Designing a minibinder against an archaeal adenine DNA glycosylase

The target is an adenine DNA glycosylase from Archaea, or possibly one domain of it: MKTDQFLSQREMEYRIKINTIQRELLKWGEHHIKNYPWRITSDPYRITIAEIMLIRTRADQVEKSYLKFIEKFPGFRSLAEADPERIRSELLSLGLSWRADLIYRLAREIVERYDCKLPESFDELVKLPGIGYYTASAILCSIKNIPTNVLDTNTLRIIGRVFGMKVTDSSRRDPEFRKIIHDLMNCGNPRKFLYSTIDFASMVCLPRAPECDICPLKGICNYYGGRGIREKN

The starting binder has this sequence: MTEEERVQEAFDFAKENLSEEQVEEIRKLYEEAVAKNPEFAFDKLMQILPEVSPKVFDELVYYLEDTGHDGNFQ

All structures and effects on binding here are computed predictions, plausible but not measured.

The first mutation, E65Q, falls in the binder's fourth helix, where Glu65 rests against target Ile55, Gly132 and Thr135 and hydrogen bonds to the Gly132 backbone. Where does this design land relative to the starting sequence? Above it, by prediction. Gln65 keeps that bond and adds others to the target's Gly130 backbone and Thr135, probably because an amide can donate hydrogen bonds where a carboxylate only accepts them. In the binder's tail, His69 and Asp70 lose some packing, and Asp70 escapes the like charge of target Glu51. This design becomes the parent sequence.

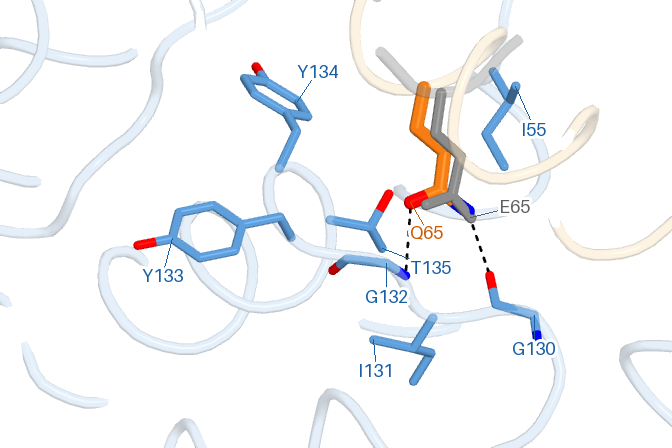
E65Q beside target Ile55, Gly130, Gly132 and Thr135, with the old side chain gray, the new one orange and target residues blue. The close-ups each come from a single predicted structure, whose polar contacts are dashed; the discussion ignores those that don't recur across predictions.

R6Q/P50G changes binder Arg6, which hydrogen bonds from the first helix to the backbone of target Arg56, and Pro50, a third-helix residue with no stable target contact. Is this an improvement or a regression in binding? A predicted improvement. Gln6 only grazes Arg56 and Gly50 forms no lasting contact, so the contacts do not explain the gain. Removing a positive charge near Arg56 might help, as might taking proline out of a helix, but neither is tested alone. Both mutations join the parent sequence.

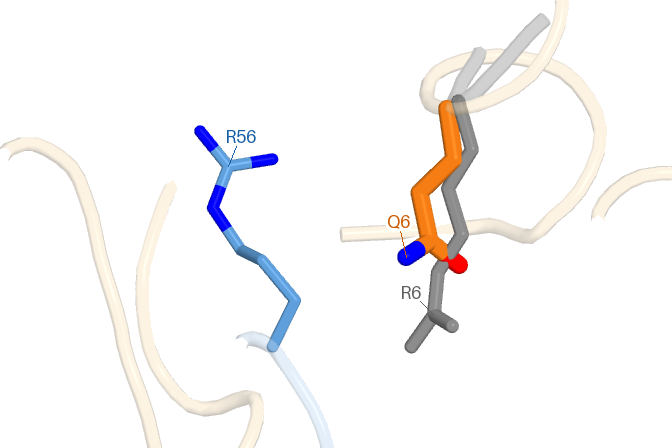
R6Q shown with target Arg56.

E9Y/T67W replaces the binder's Glu9, a first-helix salt bridge partner of target Arg56, and Thr67 in the tail loop, which hydrogen bonds to Arg56 and, through its backbone, to target Thr153. How does this pair rate for binding? Very harmful, most likely, according to the prediction. Tyr9 has no stable contact, and Trp67 merely leans on Arg56. Binder Tyr62 also loses packing, while Gln65 trades its bond with target Thr135 for contact with Ile131. Stripping Arg56 of polar partners is a plausible cause, though the blame cannot be divided. The parent sequence stays.

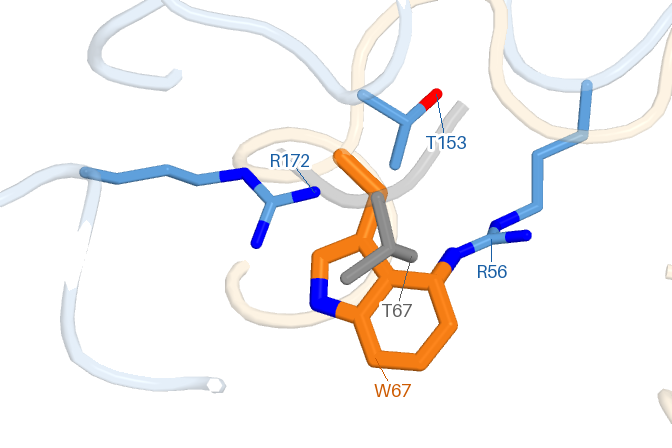
T67W among target Arg56, Thr153 and Arg172.

H69S/F73Y alters the binder's tail, where His69 brushes the target around Leu54 to Thr57, Asp152 and Asn154, and Phe73 lies against target Thr153 and Asn154. Is it a help, a hindrance, or neither for binding? Neither, really, as modelled. Ser69 and Tyr73 both lack steady contacts, while the backbone of binder Leu64 gains a hydrogen bond to target Arg56. The lost tail contacts seem to be worth little. Neither mutation is kept.

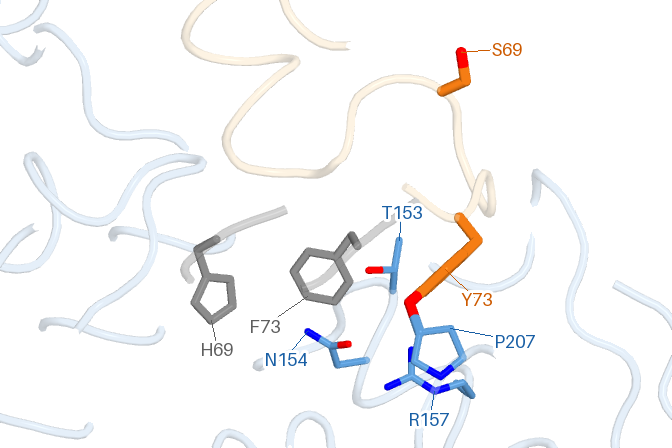
F73Y and H69S near target Thr153, Asn154, Arg157 and Pro207, with the old binder laid onto the new pose.

V34A/H69S pairs the same change at the lightly engaged His69 with one at binder Val34, in the second helix and without steady target contact. Which direction does the predicted affinity move? Nowhere much; it stays about level. Ala34 remains out of contact, Ser69 skims target Arg56 and Thr153, and the backbone of binder Gly68 picks up a hydrogen bond to Arg56. Probably neither original side chain contributes much. The parent sequence is unchanged.

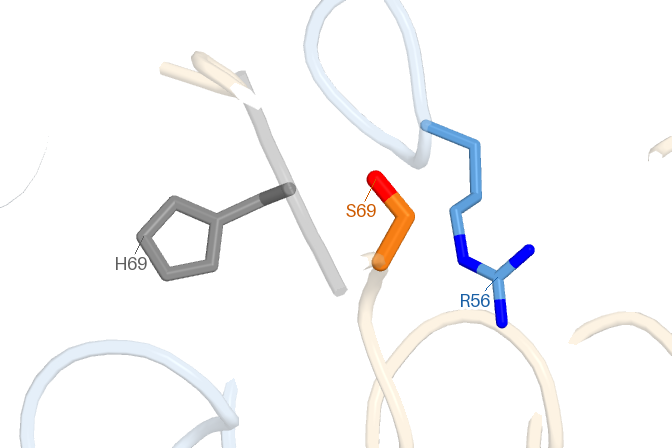
H69S near target Arg56, with the old binder superposed on the new pose.

Q47M sits in the binder's third helix, where Gln47 hydrogen bonds to target Arg88 and Ser97 and touches Trp98. Where does this design land relative to the parent sequence? On par, by prediction. Met47 lies against the same residues without the bonds, so packing may roughly compensate for them. Elsewhere, binder Asp66 gains a backbone bond with target Thr153, and binder Val61 loses touch with target Leu102. The design is not adopted.

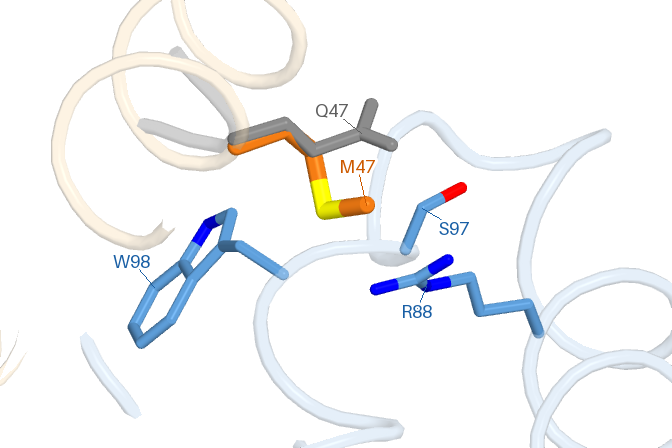
Q47M beside target Arg88, Ser97 and Trp98.

F73L puts a smaller hydrophobic residue in place of binder Phe73, which rests on target Thr153 and Asn154. Is it an improvement or a regression? Neither; its predicted binding is on par. Leu73 settles against target Arg56 and Thr57 instead, suggesting an adaptable tail with several comparable resting places. The parent sequence keeps Phe73.

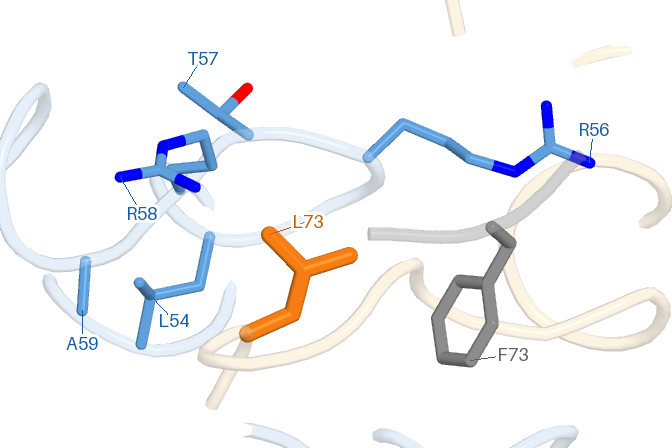
F73L near target Leu54, Arg56, Thr57 and Arg58, with the old binder laid onto the new pose.

D43Y/N72H changes the binder's third helix and tail. Asp43 nestles against target Gly95, Ser97 and Trp98, hydrogen bonding to the Ser97 side chain and the backbone of Ser97 and Trp98, while Asn72 hardly reaches target Ser202. What is the verdict: help, hindrance or neither? A large predicted hindrance. The binder cannot be placed reliably, so there are no new contacts to describe. Aspartate probably caps the start of a target helix, a job that bulky tyrosine would do poorly, although N72H may contribute. Both mutations are dropped.

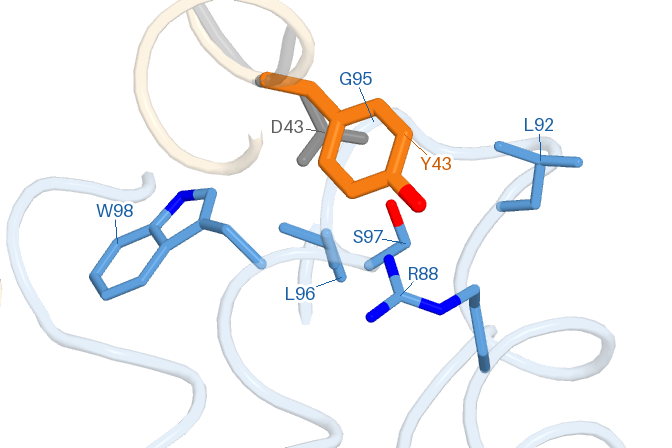
D43Y near target Gly95, Ser97 and Trp98, with the variant laid onto the earlier design's pose.

D43Y/G71Y again replaces the aspartate bonded to target Ser97 and Trp98, now alongside binder Gly71, a tail residue in faint contact with target Thr57 and Arg58. Which way does the predicted affinity move? Steeply downward. Again no trustworthy pose emerges. The shared D43Y is the likeliest cause in both designs, though it is not tested alone. The parent sequence stands.

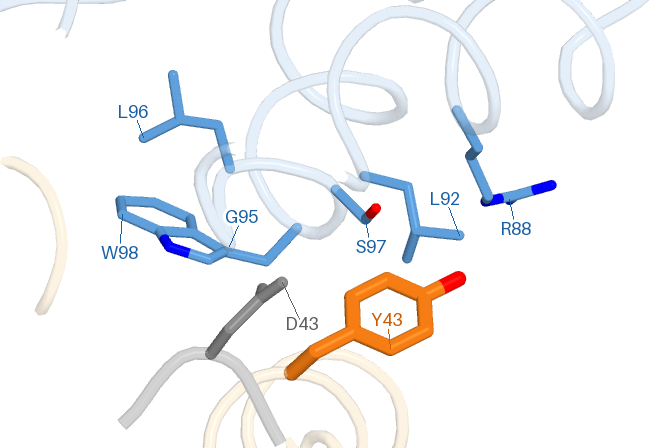
D43Y with target Arg88, Leu92 and Gly95 through Trp98.

F40M/D43I puts isoleucine at that same aspartate and replaces binder Phe40, a loop residue lying across target Ser93, Leu94 and Gly95. How does this rate for binding? Severely harmful, the prediction suggests. The binder's placement is too uncertain to reveal contacts. Isoleucine is smaller than tyrosine yet also lacks a carboxylate, which hints that lost hydrogen bonding matters beyond bulk. Losing the Phe40 ring may add to the damage. Neither mutation is carried forward.

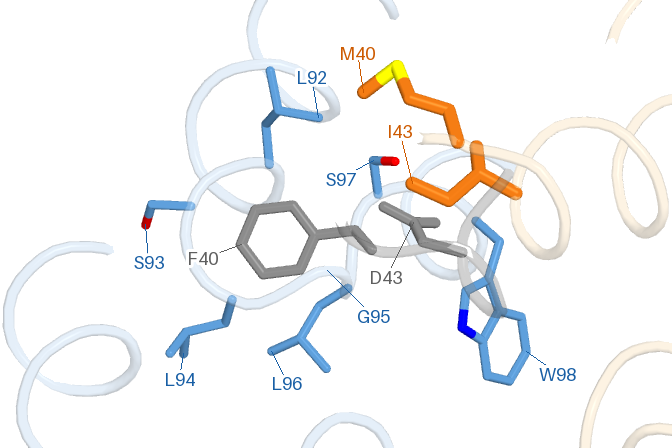
D43I and F40M beside target Leu92 through Trp98.

Q47M/D58M revisits binder Gln47, the partner of target Arg88, Ser97 and Trp98, and replaces Asp58, which forms a salt bridge from the fourth helix to target Arg105. Where does this design land relative to the parent sequence? Above it, as predicted binding goes. Met47 packs as before, Met58 gives up the bridge to meet target Leu102, and binder Gln6 gains a bond to the target's Arg56 backbone. Since Q47M alone is neutral, the gain seems to need D58M, by itself or in combination, perhaps through wider coverage of the hydrophobic patch around Trp98 and Leu102. Both mutations enter the parent sequence.

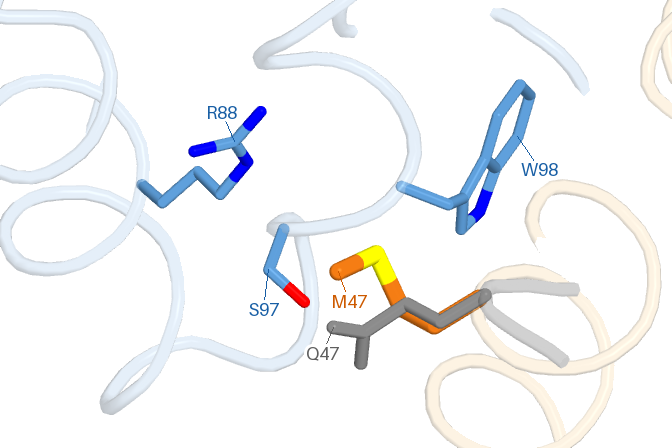
Q47M shown with target Arg88, Ser97 and Trp98.

D66E lengthens binder Asp66, which touches target Arg172 from the end of the fourth helix. Is this an improvement or a regression? Neither; it is expected to bind about as well. Glu66 keeps the contact and adds a salt bridge and a bond from its backbone to Arg172. The contacts do not explain the level result, though water may compete with such a bridge. Asp66 stays.

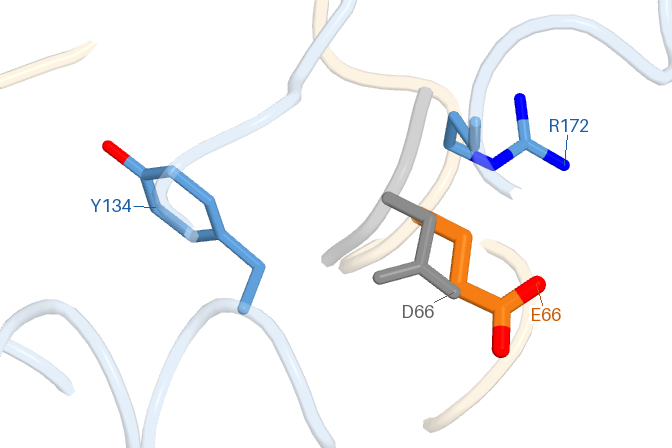
D66E beside target Tyr134 and Arg172.

L64F/D70A enlarges binder Leu64, which leans on target Arg56 from the fourth helix, and trims Asp70, a tail residue just brushing target Pro207. Does it help binding, hinder it, or neither? Neither, really, in the prediction. Phe64 reaches target Ile55 as well as Arg56, to which its backbone hydrogen bonds, while Ala70 has no lasting contact. There appears to be room for a ring but no clear reward. The parent sequence is retained.

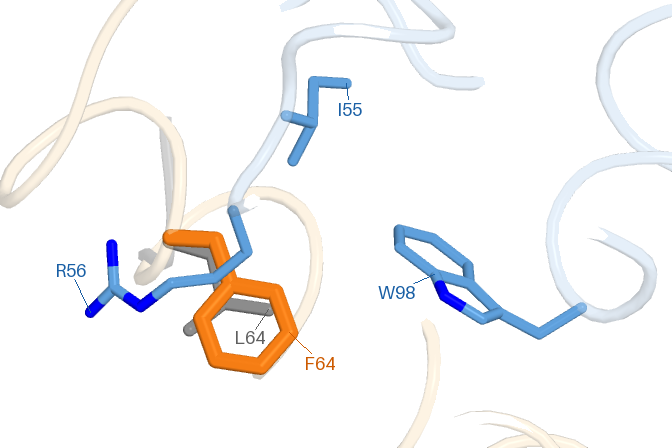
L64F among target Ile55, Arg56 and Trp98.

D66E/F73N repeats the extension beside target Arg172 and makes binder Phe73, now resting on target Arg56 and Thr57, polar. Which direction does the computed affinity move? It essentially stays put. Glu66 again bridges to Arg172, and its backbone bonds to both Arg172 and target Thr153, while Asn73 only grazes target Arg58. With D66E neutral alone, the Phe73 ring looks dispensable. Neither mutation is adopted.

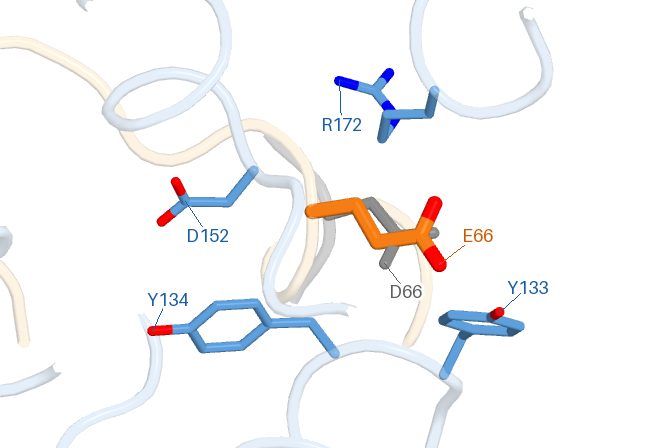
D66E with target Tyr133, Tyr134, Asp152 and Arg172.

F40R/Y62W changes binder Phe40, on target Ser93 to Gly95, and Tyr62, which lies from the fourth helix along target Gly130, Ile131 and Gly132. How does this pair rate? Harmful to predicted binding, most likely. Arg40 contacts target Leu92 and Gly95, and Trp62 scarcely meets Ile131 and Gly132. Binder Gln6 loses its bond to target Arg56, and binder Met47 its contact with target Ser97. The original rings probably fit these glycine-containing surfaces better, though either mutation could be responsible. Both are discarded.

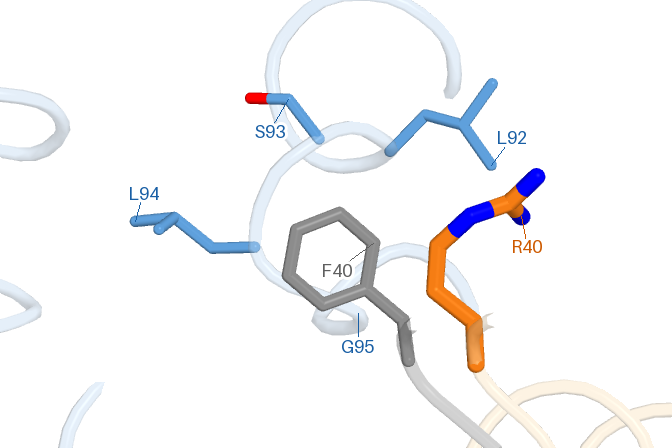
F40R beside target Leu92, Ser93, Leu94 and Gly95.

Which design comes out best overall? R6Q/Q47M/P50G/D58M/E65Q, which is predicted to bind far better than the start, with moderate confidence in its modelled interface. Its sequence is: MTEEEQVQEAFDFAKENLSEEQVEEIRKLYEEAVAKNPEFAFDKLMMILGEVSPKVFMELVYYLQDTGHDGNFQ

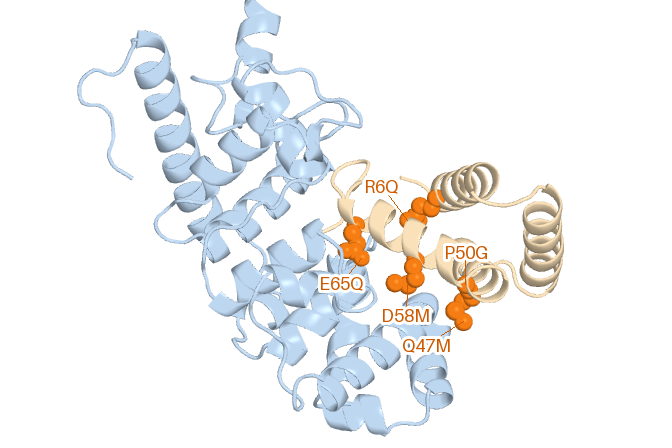
The whole final complex, with the target pale blue, the binder pale orange and side chains that differ from the start as orange spheres.

What does this target want from a binder? The predictions favor a small hydrogen bond acceptor, Asp43, against target Ser97 and Trp98, and a neutral amide, Gln65, at target Gly130, Gly132 and Thr135. They favor hydrophobic cover over target Trp98 and Leu102, supplied by binder Met46, Met47, Phe57, Met58 and Val61. They also favor keeping the rings of binder Phe40 and Tyr62 against the target's glycine-containing stretches, and surrounding target Arg56 with acidic or neutral polar partners such as binder Glu9, Thr67 and Gln6.

And what should a binder avoid? The predictions disfavor designs with bulky or hydrophobic residues at binder position 43, aromatics at 9 and 67 together, or arginine at 40 with tryptophan at 62, although all of that evidence comes from paired mutations. They show little to gain from a salt bridge at position 66 or from the changes tried at tail positions 69, 70 and 73.